# Designing a nanobody against a DUF2285 protein

The target is the DUF2285 domain-containing protein from Sphingobium sp. CAP-1.

Target sequence: MIALDALAPHGYDVGDYDRRHLALYAAILDAADQGRPWREAAGDIMKLDVARDDAEACWQSHLDRARWIIGDGLGSAIAAFGVRPEGRHLTAD

Starting nanobody, numbered sequentially along the chain: QVQLQESGGGLVQPGGSLRLSCAASGRTFSNYPMSWFRQAPGKEREFVAVATASSPRAFYADSVQGRFTVSRDDAKNTVYLQMNSLKPEDTAVYYCAIYDYSSSSSGYGYWGQGTQVTVSS

Every structure and binding outcome here is computed rather than measured.

## CDR3 and CDR1

Problem: What does Y108->F do in the nanobody's CDR3?

Solution: Predicted binding is about the same, so the starting design remains the parent. Without the hydroxyl, the ring rests on target A23, but the parent has no reliable pose for comparison.

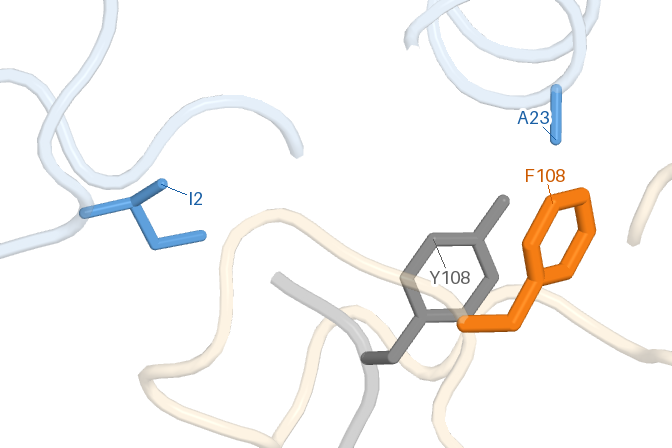
Y108->F near target I2 and A23, with the old side chain gray, the new one orange and target residues blue. Only one of the repeated predictions is pictured each time, with dashes for its possible hydrogen bonds; the text goes by what most predictions agree on, which may be fewer bonds.

Problem: How does P33->N in CDR1 fare?

Solution: Predicted affinity falls, and the mutation is dropped. A polar amide replaces a rigid ring, but neither design docks convincingly, so contacts cannot explain the result.

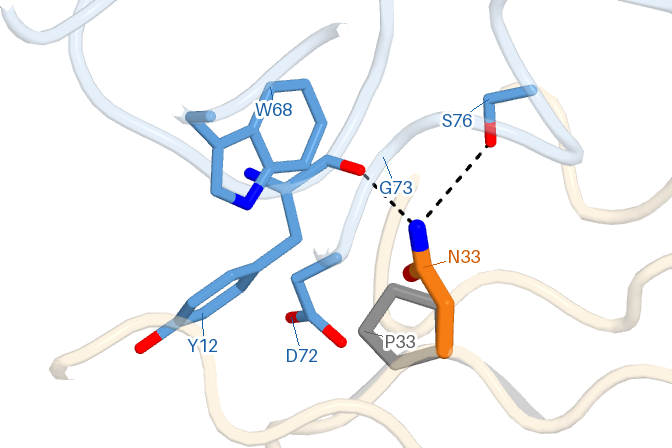
P33->N with target Y12, W68 and D72, the old binder overlaid on the new pose.

Problem: What about Y99->W in CDR3?

Solution: Computed binding goes up, and this candidate becomes the parent. A credible pose appears, with W99 against target I2, L24 and I45. The larger indole probably covers this hydrophobic patch better than tyrosine can.

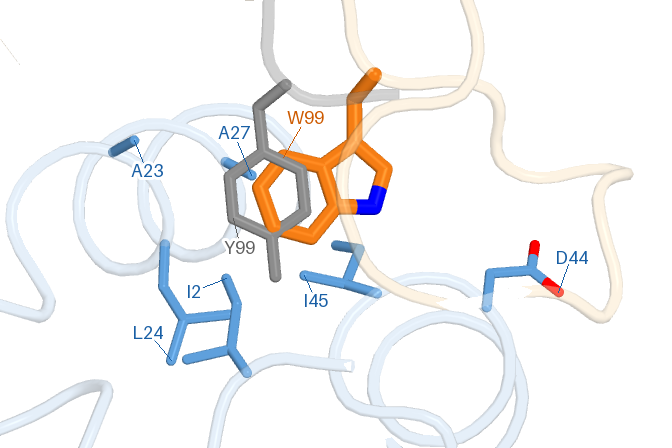
Y99->W among target I2, A23, L24 and I45.

## CDR2 and the middle of CDR3

Problem: What happens with T52->S/P56->R/S105->Y, spanning CDR2 and CDR3?

Solution: The modelled interaction gets weaker, and the parent stays. In the parent, T52 touches target A26, P56 has no steady partner and S105 grazes target K47. The candidate's pose is uncertain, and no single mutation can yet be blamed.

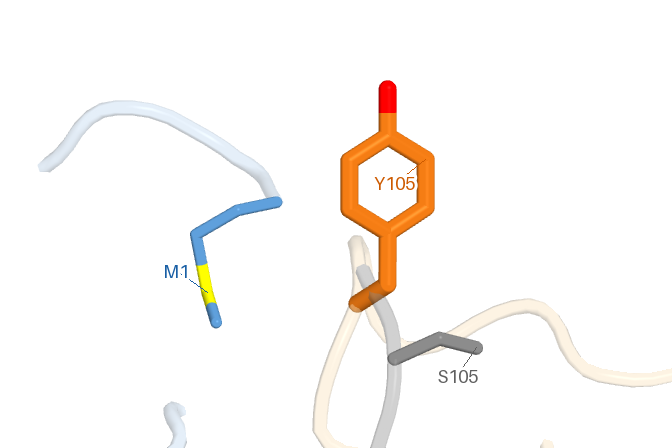
S105->Y near target M1, overlaid on the parent's pose.

Problem: And the overlapping set T52->S/Y101->S/S105->Y?

Solution: Predicted binding is weaker, so it is discarded. The parent's Y101 lies against target D44 and I45, with a backbone hydrogen bond to target K47. Serine gives up that ring, but no dependable pose shows whether this matters.

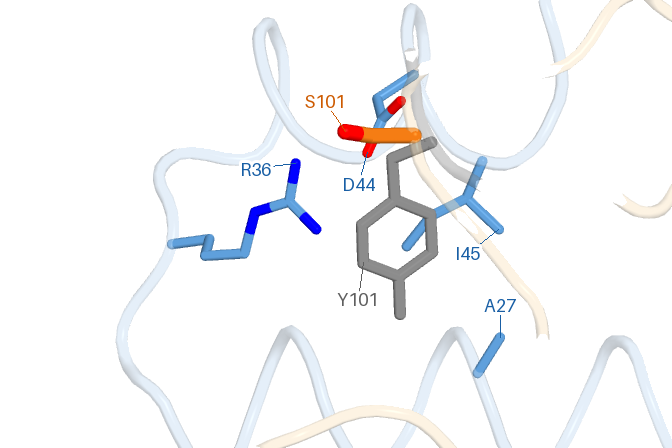
Y101->S with target A27, R36, D44 and I45.

Problem: What does S105->Y do alone?

Solution: It is expected to reduce affinity and is not kept. Serine only brushes target K47, yet tyrosine leaves the docking unresolved, perhaps because the loop cannot accommodate its bulk. This mutation could account for both preceding losses.

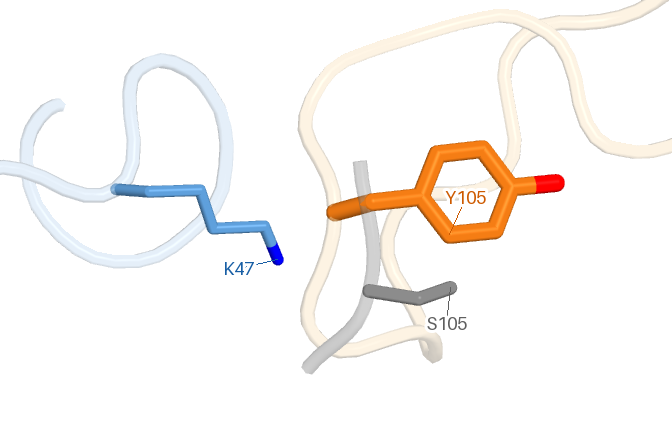
S105->Y beside target K47.

## The loops facing the target's helices

Problem: How does Y32->F/F59->L/Y101->N, one mutation per CDR, compare?

Solution: Computed binding goes down, leaving the parent in place and yielding no clear pose. The parent's Y32 only skims target D30, but F59 nestles among target L22, Y25, A26, L29, I69 and I70. Leucine may fill that hydrophobic site less well, though Y101 loses its ring too.

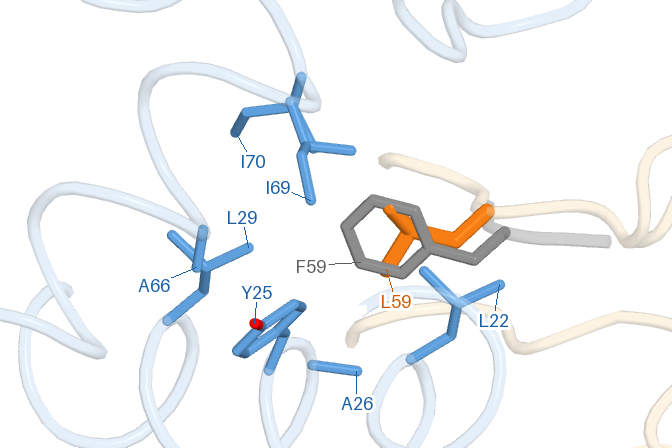
F59->L among target L22, Y25, A26, I69 and I70.

Problem: What follows from T52->D/D100->S/Y108->L, in CDR2 and CDR3?

Solution: Predicted affinity falls sharply, and the set is rejected. The parent's T52 and Y108 meet target A26 and A23, while D100 grazes target K47. Aspartate at 52 could be repelled by nearby target D30, but the uncertain pose leaves that a guess.

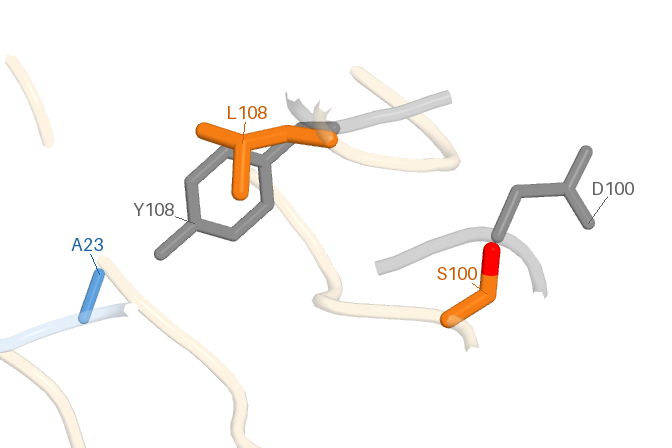
Y108->L/D100->S near target A23, overlaid on the parent's pose.

Problem: What is the effect of V50->W/Y101->M/Y108->K in the same loops?

Solution: Predicted binding is much weaker, with no trustworthy pose, and the parent holds. V50 sits against target A23 and A26, where tryptophan may not fit. Lysine at 108 also brings charge to a nonpolar contact, and methionine replaces the ring beside target I45.

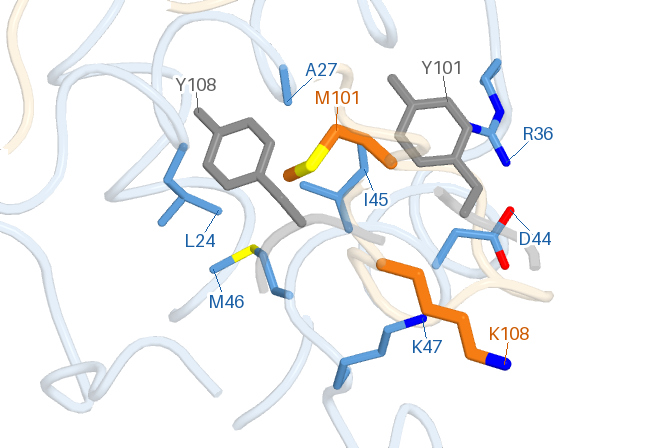
Y101->M/Y108->K with target L24, D44, I45 and K47, overlaid on the parent's pose.

Problem: How does Y32->G/P33->L/F59->E, in CDR1 and CDR2, turn out?

Solution: The modelled interaction gets far weaker and cannot be placed reliably, so the parent stays. Glutamate would bring a charge into F59's hydrophobic site, a plausible cost. CDR1 also gains a flexible glycine and loses the proline that rests on target A26 and A27.

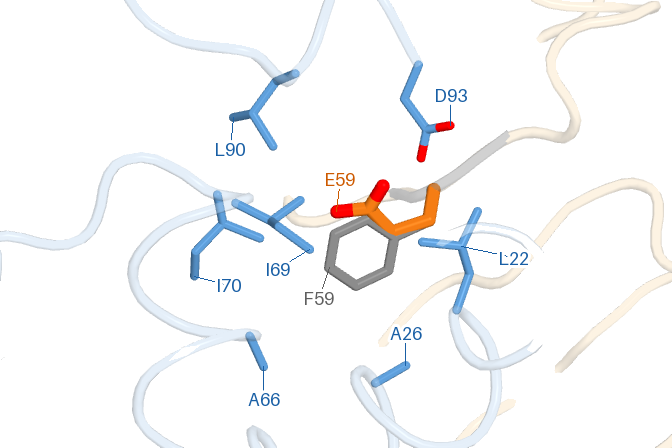
F59->E with target L22, A26, I69 and I70, overlaid on the parent's pose.

Problem: What does T52->S/P56->R/Y101->S do across CDR2 and CDR3?

Solution: Predicted affinity rises greatly, making this the new parent. The pose shifts. S52 keeps the contact with target A26 and adds a hydrogen bond to target D30, while R56 has no steady partner. S101 trades tyrosine's contacts for hydrogen bonds to the backbones of target I2 and I45, and S104 and S105 pair backbone to backbone with target I2 and A3. The binder's N31 lets go of target Q34.

A small residue at 101 may let CDR3 lie along the target's N-terminus, though no mutation is isolated. All three appeared earlier alongside S105->Y, which may have masked their value.

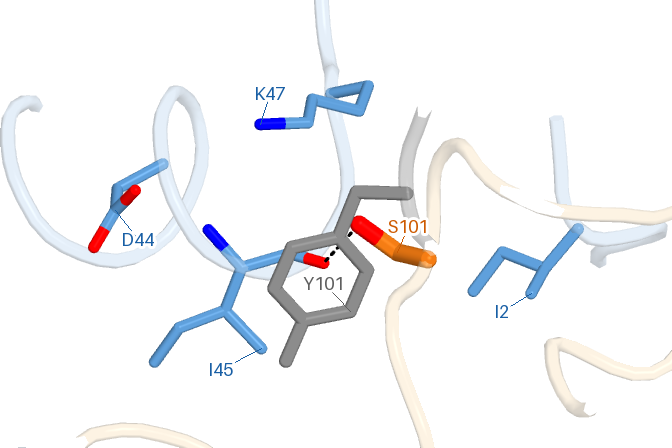
Y101->S with target I2, D44, I45 and K47, the old binder overlaid on the new pose.

## CDR2 along the target's L22 to D33 stretch

Problem: What comes of R57->Y/A58->T in CDR2?

Solution: The pair is expected to enhance affinity and is carried forward. R57 touched target L29 and formed salt bridges with target D33 and D72. Y57 spreads over target A26, L29, D30 and I70 and hydrogen bonds to D33, which now also forms a salt bridge with the binder's R56. T58 has no steady contact, so the ring's broader coverage is the likelier cause, although neither is tested alone.

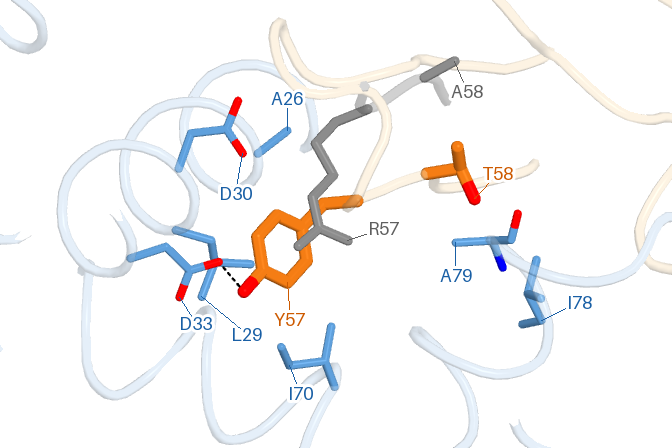
R57->Y/A58->T with target A26, L29, D30, D33 and I70.

Problem: How does R56->H, next door, compare?

Solution: Computed binding hardly changes, and the parent keeps arginine. Histidine gives up the salt bridge and only brushes target D30, D33, A79 and A80, suggesting that this charge pair contributes little.

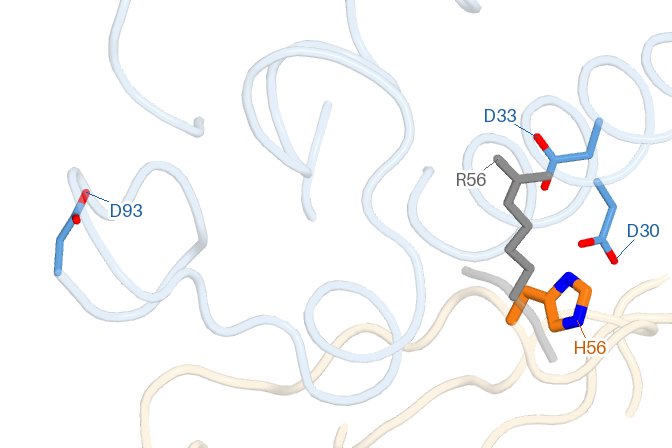
R56->H near target D30 and D33.

Problem: What about S52->R/F59->I, both in CDR2?

Solution: Predicted binding is far weaker, and the pair is set aside without a convincing pose. Arginine might seem to suit target D30, but may be too long for serine's spot against target A26. Isoleucine also removes the flat ring from the hydrophobic site around target Y25 and I70.

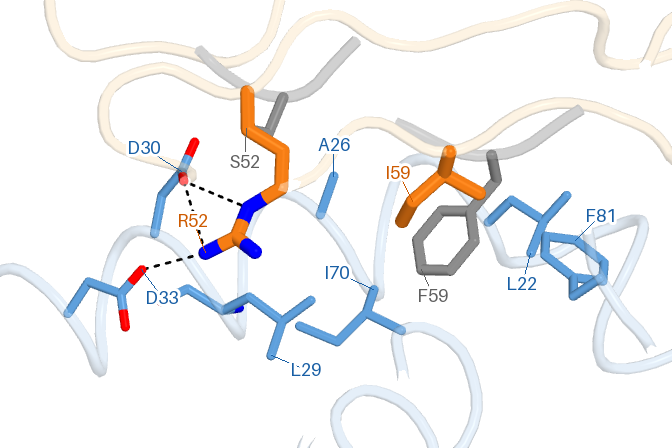
S52->R/F59->I with target L22, A26, D30 and I70.

## CDR2, CDR3 and the patch around target I2

Problem: How does V50->L/Y57->L/W99->T fare in these loops?

Solution: Computed binding goes down steeply, so the parent remains. Leucine lengthens the side chain facing target L22 and A23, position 57 loses its ring and its hydroxyl bond to target D33, and threonine is probably too small for W99's patch. With the docking uncertain, these costs cannot be separated.

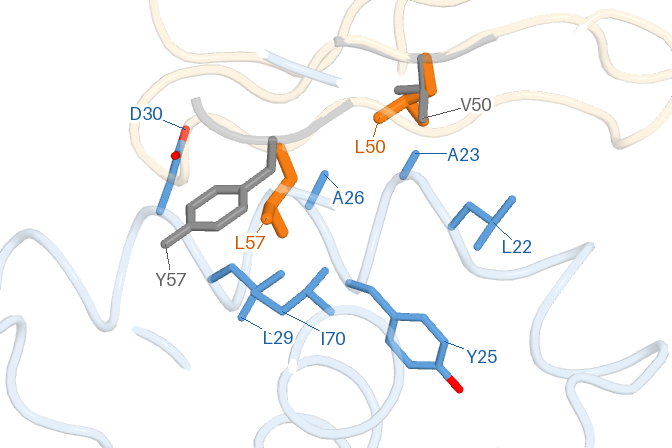
Y57->L/V50->L with target L22, A23, L29 and I70, overlaid on the parent's pose.

Problem: What happens with S54->N/S101->D/G107->L?

Solution: Predicted affinity falls a long way, and the candidate is dropped. The pose shifts, and both N54 and S52 lack the parent's hydrogen bonds to target D30. D101 swaps serine's bonds to the target backbone for a salt bridge with target R36, but lies near the like-charged target D44. L107 reaches target I2 and M46, apparently too little to compensate.

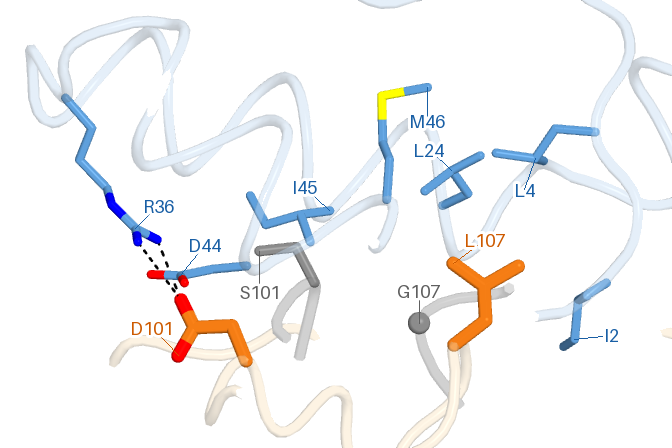
S101->D/G107->L with target I2, R36, D44 and M46, the old binder overlaid on the new pose.

Problem: And V50->I/S106->Y/Y108->L?

Solution: The modelled interaction gets much weaker, and the parent stands. I50 keeps valine's partners, L108 settles on target A23, and Y106 covers target I2, A3, L4 and M46, where serine only grazed I2. But the pose shifts, and both W99 and S101 lose target I2. The added bulk seems to displace more valuable contacts.

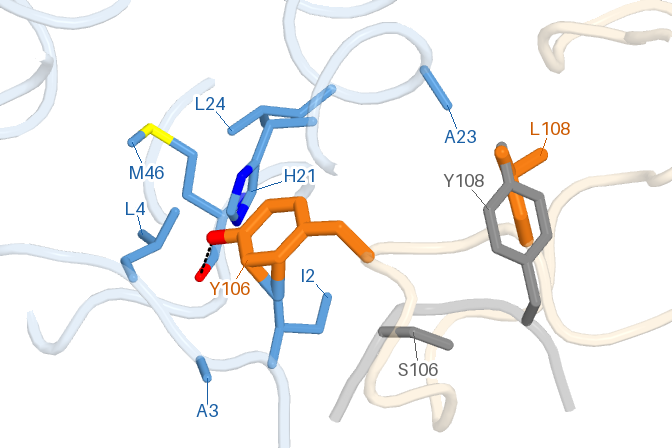
S106->Y/Y108->L with target I2, A3, L4, A23 and M46.

## What the target wants

The best design carries T52->S/P56->R/R57->Y/A58->T/Y99->W/Y101->S, and its predicted binding is far stronger than the starting design's.

Final sequence: QVQLQESGGGLVQPGGSLRLSCAASGRTFSNYPMSWFRQAPGKEREFVAVASASSRYTFYADSVQGRFTVSRDDAKNTVYLQMNSLKPEDTAVYYCAIWDSSSSSSGYGYWGQGTQVTVSS

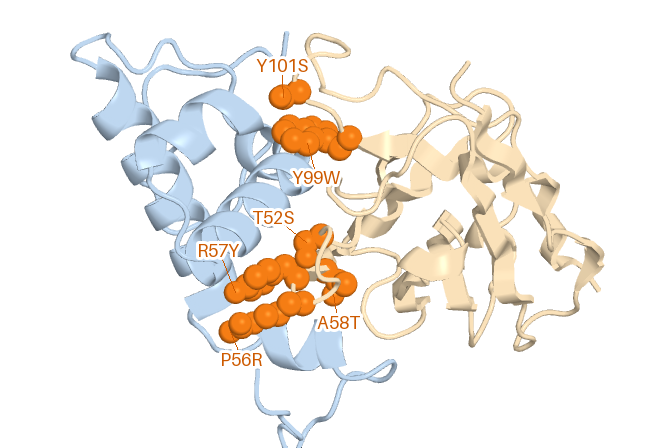
The final complex, target pale blue and binder pale orange, with mutated side chains as orange spheres.

The predictions favor aromatic side chains on the target's hydrophobic surfaces: W99 on I2, L24 and I45, F59 on L22, Y25, I69 and I70, and Y57 on A26, L29 and I70. The binder's compact P33 and V50 cover target A23, while its framework adds F47 against target L22 and a salt bridge from D62 to target R19.

Elsewhere they favor small polar residues. S52 and S54 hydrogen bond to target D30, and S101, S104 and S105 let CDR3 pair with the target's N-terminal backbone. Position 56 accepts arginine or histidine.

The predictions argue against tyrosine at 105 and asparagine at 33. More tentatively, since these come only in combination, they disfavor losing the rings at 57, 59 or 99, placing charge at 52, 59 or 101, and adding bulk at 50, 106 or 107.